Q: What surface does this antibody Fv cover on its target, a DUF982 domain-containing protein from Alphaproteobacteria?

Target: MTDTTRSRDPHDPKGLIREAFRIEGISPEECRSIFVDWALSLAAADPRPALGALLARHADAPAGHPMIAVLREGLADEPAPRRRGGRAARVPGG

Starting binder: VH: EVQLQQSGTVLARPGTSVKMSCKASGYTFTSYSMHWVKQRPGQGLEWIGSIFPGNGNTNYKQKFKGKAKLTAVTSASTAYMEVNSLTNEDSAVYYCTRDDHIYGLEYWGQGTLVTVSA VL: DIQMTQTTSSLSASLGDRVTIGCRASQDIKRFVNWYQQKPDGAVRLLIYYANRLYSGVPSRFSGSGSGTHFSLTISNLEQEDIGTYFCHQDSSDPLTFGSGTKLEIK

Modelled complex:
């Protein structure tokens, strides 16, 4: 594609997740394979910020899309929704 | 403060159509899918389908294809659902709800009651 | 389509009680279960997502558990405001589906 290498996303350096959403009828197994390759492509040790960003970037995907499920599973192995902590946190805890 | 404000109660005759609205505020309307859920009196919740206002893409449960039509007007931050060829089985409360891929159906409208009677 | 089954359609319990509401999926959905509360006036809110994660602003007396095909919602120390109907919901695959609901009344 004339535009595929422009505007590279640091959360998807090789565009692997983006391309997975373009594969009609992609299987859960194919999505898991792509996920592994994507994880290996990340410079950051903690993939959670990238997973959150990718879920937001692909908000137009169906809720039941197999890559959405894989990304959610990856993110949700981590505990926290947004909460108080650090410099940005001023939301009262529960 | 995300809010979903739905249009008021509708009394309709069989064979007609109803179009109900869901006005969104407090977030970027074009960045989240809007889902619709049906609840018949004394019954559970049933997913109808979704629309992504940013590009107009829709996804329907099979039984509602051709029965319900989801649209959005982005300049008004409003999603719509039209239900055609009304029968008694369409008498229900209809909810709009905003999907978030992490949290699921995170915010809900107050519901629109539709009553179909002769 | 994935069926979500809540065998208990209604419960009656006392203030301060601990209740558990079950939900079963017709196939393995891992932890892709959410729980919703519908108040008597019809208002619906999210309580639990991803089987056991508490949504922001929901009291800590609510908890969720389970994976695969068996899930539960537990409400400890019941309060008057907990009156309502509780639905499990799967978002593992389309079409999204809900359990039939469990109505909770306080005696």
């Amino acid at each position: 594609m004339t535009d595929t290498t422009r505007s590279r996303d640091p959360h998807d350096p090789k565009g692997l997740i983006r391309e997975a959403f373009r594969i009609e009828g992609i299987s859960p197994e194919e999505c898991r394979s792509i996920f592994v390759d994507w994880a290996l492509s990340l410079a950051a040790a903690d993939p959670r910020p990238a997973l959150g960003a990718l879920l937001a970037r692909h908000a137009d995907a169906p809720a039941g899309h197999p890559m959405i499920a894989v990304l959610r599973e990856g993110l949700a192995d981590e505990p926290a929704p947004r909460r108080r902590g650090g410099r940005a946190a001023r939301v009262p805890g529960g | 403060e995300v809010q979903l404000q739905q249009s008021g109660t509708v009394l309709a005759r069989p064979g007609t159509s109803v179009k109900m609205s869901c006005k969104a505020s407090g977030y970027t309307f074009t960045s989240y899918s809007m889902h619709w859920v049906k609840q018949r009196p004394g019954q559970g919740l049933e997913w109808i389908g979704s629309i992504f206002p940013g590009n107009g893409n829709t996804n329907y449960k099979q039984k509602f294809k051709g029965k319900a039509k989801l649209t959005a007007v982005t300049s008004a931050s409003t999603a719509y659902m039209e239900v055609n060829s009304l029968t008694n089985e369409d008498s229900a409360v209809y909810y709009c709800t905003r999907d978030d891929h992490i949290y699921g159906l995170e915010y809900w409208g107050q519901g629109t009651l539709v009553t179909v009677s002769a | 389509d994935i069926q979500m089954t809540q065998t208990t359609s209604s419960l009656s319990a006392s203030l301060g009680d601990r209740v558990t509401i079950g939900c079963r999926a017709s196939q393995d959905i891992k932890r892709f279960v959410n729980w919703y509360q519908q108040k008597p006036d019809g208002a619906v809110r999210l309580l639990i997502y991803y089987a056991n994660r508490l949504y922001s602003g929901v009291p800590s007396r609510f908890s969720g558990s389970g994976s695969g095909t068996h899930f539960s919602l537990t409400i400890s120390n019941l309060e008057q405001e907990d009156i309502g109907t509780y639905f499990c919901h799967q978002d593992s695959s389309d079409p999204l589906t809900f359990g039939s609901g469990t109505k909770l009344e306080i005696k």

A: It covers two helical stretches and the loop between them, from target Leu55 to Ala76. Binder residues are marked VH or VL and numbered sequentially along each chain. All structures and binding verdicts here are predictions, untested by experiment. Each mutant is compared with the template, the best design so far.

Q: VH Asn55 hydrogen-bonds to target Asp60, and VH Asp99 grazes target Ala63. Is changing asparagine 55 to tryptophan and aspartate 99 to glutamate a help or a hindrance?

A: A large predicted hindrance, with no reliable pose. Losing the Asp60 bond may contribute, but either mutation could be responsible.

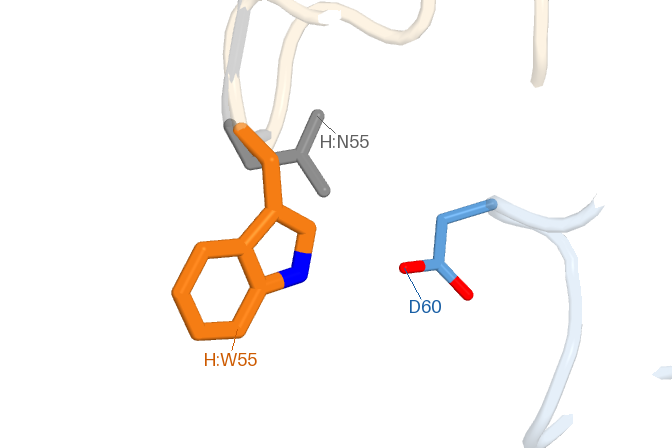
VH asparagine 55 (gray) to tryptophan (orange), overlaid on the template's pose, with target Asp60 (blue). Throughout, dashed lines are the polar contacts of just the one model drawn; only those that persist from model to model count as bonds in the text.

Q: VH His101 lies against target Leu55, Ala59 and Ile68. It hydrogen-bonds to the backbone of His58, Ala59 and Ala61, and through its own backbone to Arg72. VL Lys30 forms a salt bridge with target Glu73, near the like-charged Arg32. Would histidine 101 to tyrosine with lysine 30 to threonine hold more firmly?

A: No, far less firmly in the prediction, and the pose is uncertain. Both mutations replace polar partners of the target, so the blame cannot be divided.

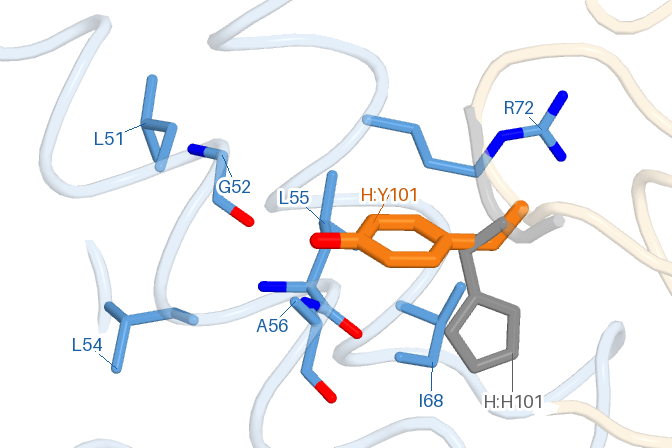
VH histidine 101 to tyrosine, overlaid on the template's pose, with target Leu55, Ile68 and Arg72.

Q: VH Phe52 rests on target Ala59 and Asp60. Does phenylalanine 52 to tyrosine bind more tightly or more loosely?

A: Neither; predicted binding is similar. Tyrosine keeps both contacts, suggesting its hydroxyl adds little. Elsewhere, VH His101 loses its Ala59 bond and VL Lys30 its packing against Glu73.

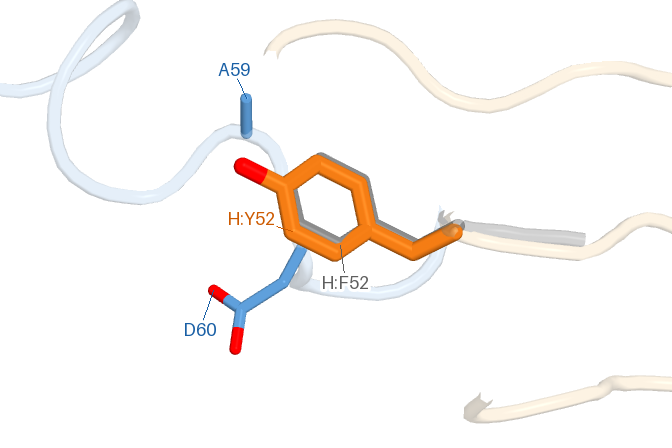
VH phenylalanine 52 to tyrosine, with target Ala59 and Asp60.

Q: VL Tyr50 sits against target Ala76. What is the verdict on tyrosine 50 to phenylalanine?

A: Neither help nor hindrance, as modelled. The ring keeps Ala76 and adds target Glu73, so the hydroxyl seems dispensable.

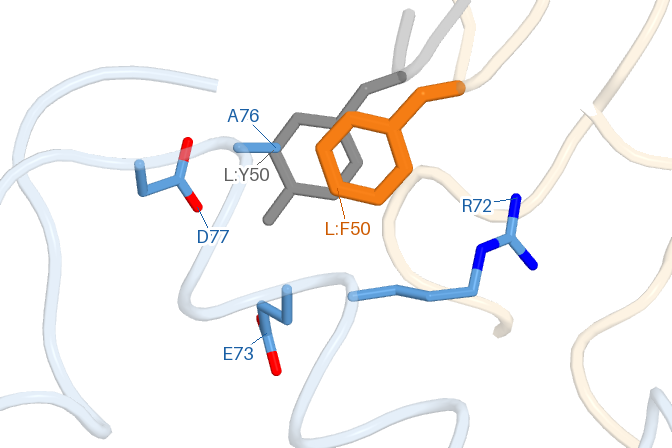
VL tyrosine 50 to phenylalanine, with target Glu73 and Ala76.

Q: VH His101 has that network of backbone bonds and nonpolar contacts. Would histidine 101 to leucine, alone, give a firmer hold?

A: No, a far weaker predicted hold, without a dependable pose. Leucine offers nonpolar bulk but no side-chain hydrogen bonds, so this site probably needs histidine's particular shape and ring nitrogens.

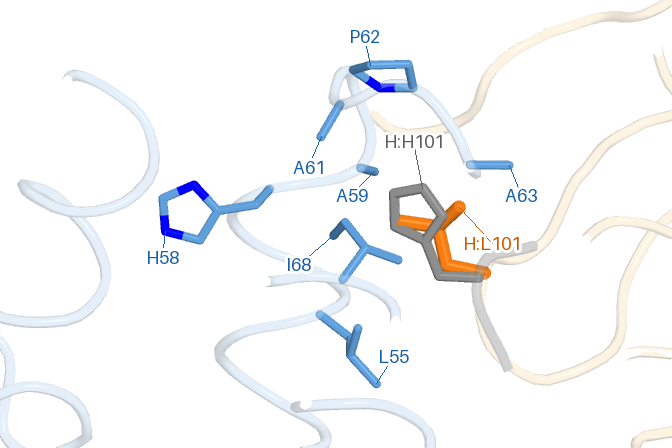
VH histidine 101 to leucine, with target Leu55, His58, Ala61 and Ile68.

Q: VL Phe32 leans on target Ala69 and Arg72. Does phenylalanine 32 to aspartate tighten or loosen binding?

A: It loosens predicted binding and leaves the placement uncertain. Aspartate probably covers the helix poorly, and it would put a negative charge near target Glu73.

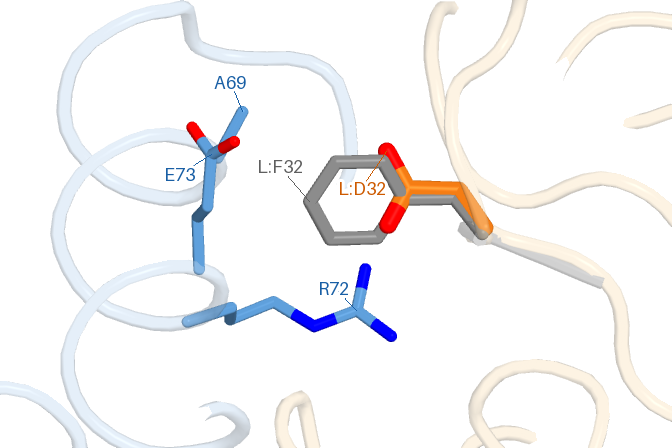
VL phenylalanine 32 to aspartate, overlaid on the template's pose, with target Ala69, Arg72 and Glu73.

Q: VL Asp94 hydrogen-bonds to the backbone of target Gly64, in the loop that VH His101 also grips. Does VH histidine 101 to tyrosine with VL aspartate 94 to serine help or hinder?

A: It is predicted to hinder, and no trustworthy pose emerges. Tyrosine may be too long to reproduce histidine's bonds, though this pair does not isolate it.

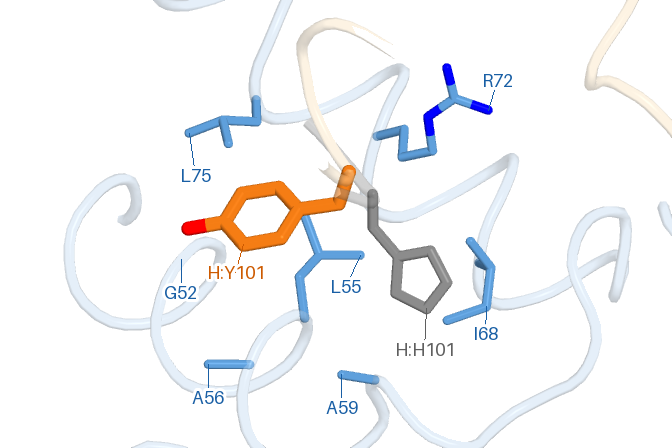
VH histidine 101 to tyrosine, with target Leu55, Ala59, Ile68 and Arg72.

Q: VL Arg53 hydrogen-bonds to the backbone of target Ala76. With arginine 53 to asparagine, would the binder hold more firmly?

A: Yes, more firmly by prediction, and this becomes the template. Asparagine makes no lasting target contact, and VH His101 loses its Ala59 bond, so the contacts do not explain the gain.

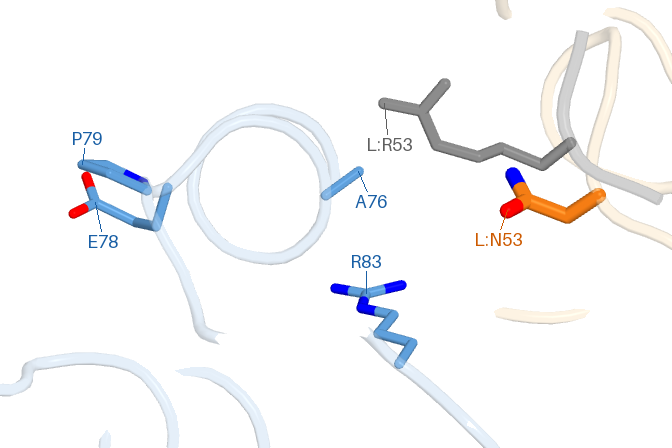
VL arginine 53 to asparagine, with target Ala76, Glu78 and Arg83.

Q: VH Asp99 grazes target Ala63, while VH Glu106 has no stable target contact. Is binding tighter or looser with aspartate 99 to phenylalanine and glutamate 106 to aspartate?

A: Far tighter, as computed, and both join the template. Phe99 packs against Ala63, while Asp106 still lacks a partner. VL Phe32 gains target Glu73, and VL Leu96 loses Ala63. A nonpolar ring plausibly suits alanine's methyl group better than a carboxylate does, but neither mutation is tested alone.

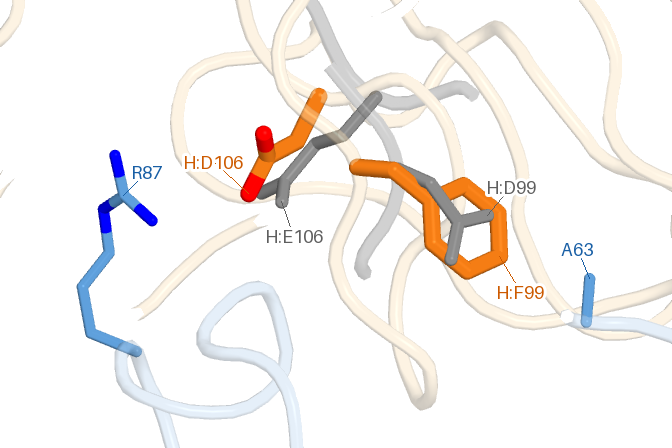
VH aspartate 99 to phenylalanine and glutamate 106 to aspartate, with target Ala63 and Arg87.

Q: VH Phe52 covers target Ala59 and Asp60; VL Arg31 has no regular target partner. What is the verdict on phenylalanine 52 to leucine with arginine 31 to tyrosine?

A: A large hindrance in the prediction, with no reliable pose. The target loop may prefer a flat ring at VH 52, although the VL mutation could also be at fault.

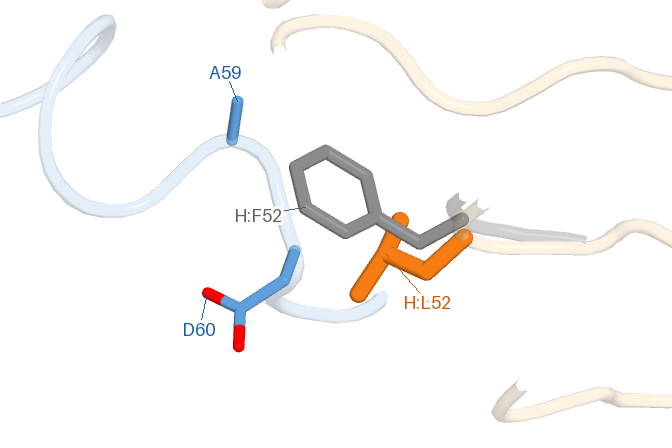
VH phenylalanine 52 to leucine, overlaid on the template's pose, with target Ala59 and Asp60.

Q: VL Ser92 brushes target Ala63 and Gly64. Would serine 92 to threonine strengthen the hold?

A: No, the expected hold is about as firm. Threonine also brushes target Ala69, and VL Leu96 regains Ala63, apparently too little to matter.

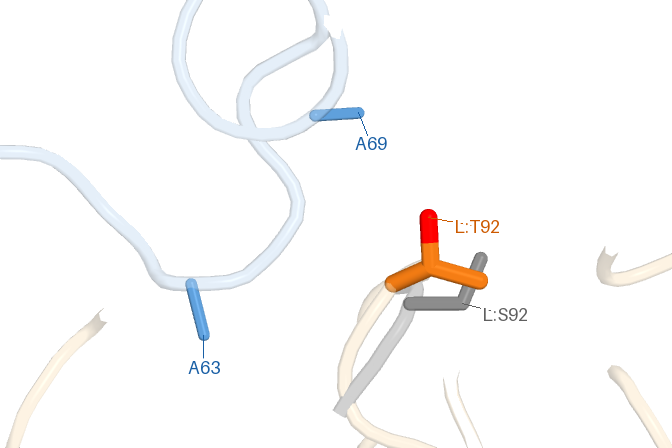
VL serine 92 to threonine, with target Ala63 and Ala69.

Q: VH Ser31 just reaches target Ala59, and VH Phe52 meets Ala59 and Asp60. Does serine 31 to asparagine with phenylalanine 52 to tyrosine bind more tightly or more loosely?

A: Neither, as modelled. Both positions keep their contacts, again suggesting that either aromatic ring serves at 52.

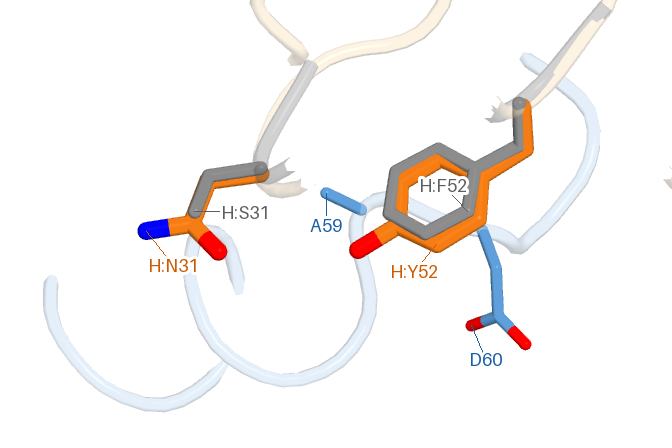
VH serine 31 to asparagine and phenylalanine 52 to tyrosine, with target Ala59 and Asp60.

Q: Given that light touch on target Ala59, is VH serine 31 to alanine a help or a hindrance?

A: Neither, by prediction. Alanine grazes the same residue, so the serine hydroxyl probably contributes little.

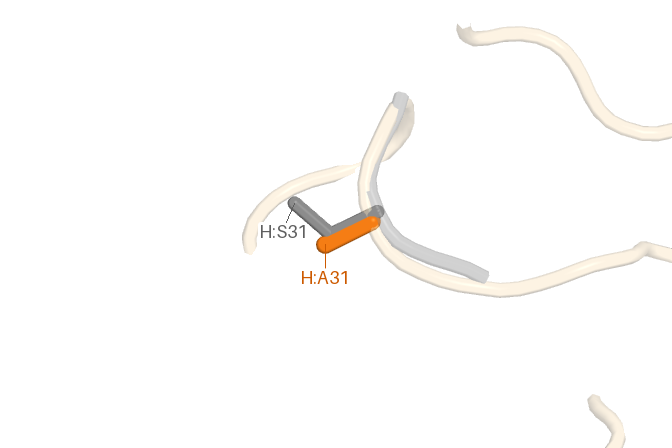
VH serine 31 to alanine, with no target residue near enough to draw.

Q: VL Leu54 makes no lasting target contact, and VL Asp94 now only skims target Pro62, Ala63 and Gly64. Would leucine 54 to arginine with aspartate 94 to threonine hold more firmly?

A: No, about as firmly, as computed. Arg54 finds no partner, while Thr94 settles against Ala63. VH Asn55 loses its Asp60 bond and VH His101 its Leu55 packing, so gains and losses may cancel.

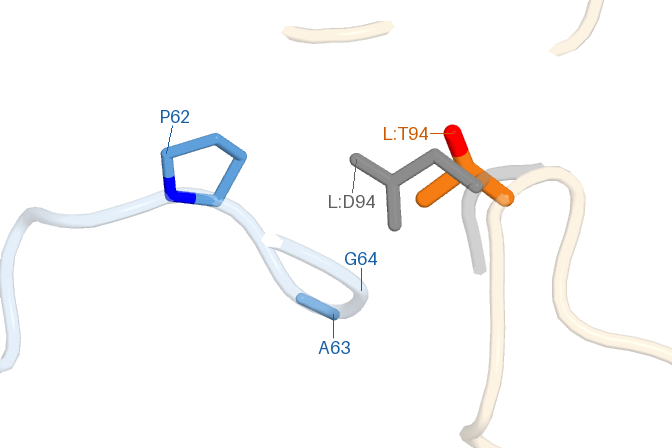
VL aspartate 94 to threonine, with target Pro62, Ala63 and Gly64.

Q: VH Phe99 covers target Ala63, and VH Ile102 meets target Leu55 and Leu75. Is binding tighter or looser with phenylalanine 99 to alanine and isoleucine 102 to tyrosine?

A: Looser in the prediction, and the pose shifts. Ala99 loses touch with the target. Tyr102 keeps both leucines, adds target Ala76 and bonds through its backbone to Arg72. VH His101 regains its Ala59 bond, and VL Leu96 regains Ala63. Losing the ring at 99 may outweigh these additions, or tyrosine's bulk may disturb the fit.

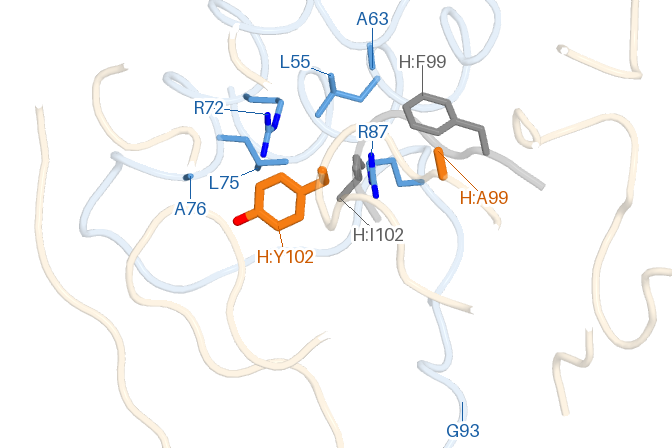
VH phenylalanine 99 to alanine and isoleucine 102 to tyrosine, with target Leu55, Ala63 and Leu75.

Q: VH Ser31 grazes target Ala59, and VL Tyr50 rests on target Ala76. Does serine 31 to tyrosine with tyrosine 50 to methionine help or hinder?

A: Neither, as modelled. Tyr31 still only grazes Ala59, while Met50 lies against target Arg72 instead of Ala76, perhaps an even trade.

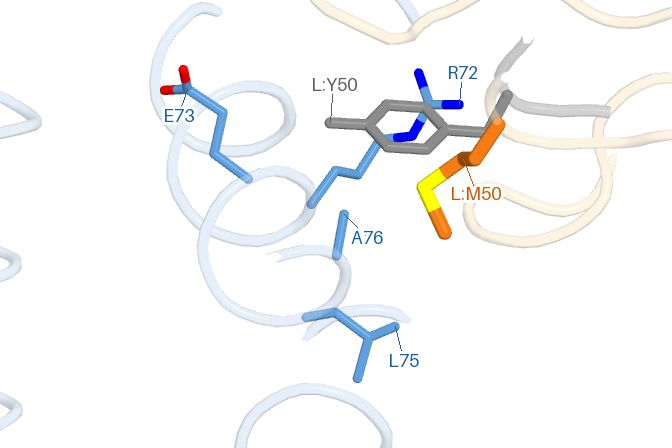
VL tyrosine 50 to methionine, with target Arg72 and Ala76.

Q: VL Leu54 has no stable target partner. Would leucine 54 to isoleucine firm up the hold?

A: No, the predicted hold is much the same, probably because isoleucine does not engage the target either.

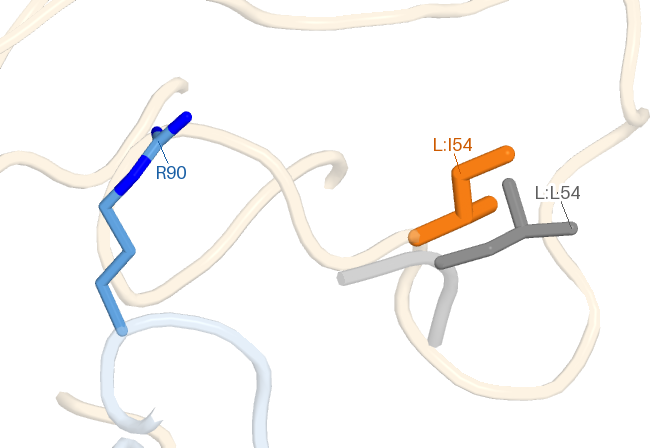
VL leucine 54 to isoleucine, with target Arg90.

Q: Which design is best overall?

A: The template carrying VL arginine 53 to asparagine, VH aspartate 99 to phenylalanine and VH glutamate 106 to aspartate. Its predicted binding is far better than the starting design's, and its interface is modelled with confidence.

Final binder: VH: EVQLQQSGTVLARPGTSVKMSCKASGYTFTSYSMHWVKQRPGQGLEWIGSIFPGNGNTNYKQKFKGKAKLTAVTSASTAYMEVNSLTNEDSAVYYCTRFDHIYGLDYWGQGTLVTVSA VL: DIQMTQTTSSLSASLGDRVTIGCRASQDIKRFVNWYQQKPDGAVRLLIYYANNLYSGVPSRFSGSGSGTHFSLTISNLEQEDIGTYFCHQDSSDPLTFGSGTKLEIK

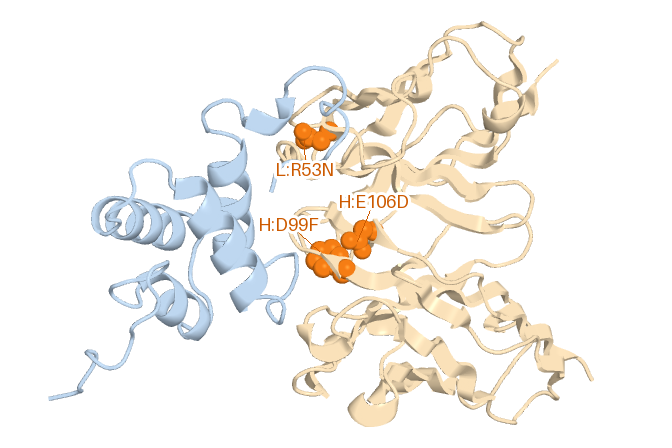
The final complex, with the target pale blue, the binder pale orange and the mutated side chains as orange spheres.

Q: What does this target want from a binder?

A: The predictions favor histidine at VH 101, bonding to the target backbone at His58 and Ala61 while resting against Leu55 and Ile68. Around it they favor aromatic rings over small alanines: VH 52 on target Ala59, VL 32 on Ala69, and probably VH 99 on Ala63, though that gain comes together with VH Asp106. Asparagine is preferred to arginine at VL 53, for unclear reasons.

The best design also keeps VH Ile102 on the target's leucines, VH Asn55 bonded to Asp60, and salt bridges from VL Asp91 to Arg72 and VL Lys30 to Glu73, none of them tested alone. VH 31 and VL 50, 54, 92 and 94 tolerate some substitution without predicted gain.

The predictions argue against replacing VH His101 or putting aspartate at VL 32. From paired mutations only, they also argue against removing the rings at VH 52 and 99, even when the mutant picks up contacts elsewhere.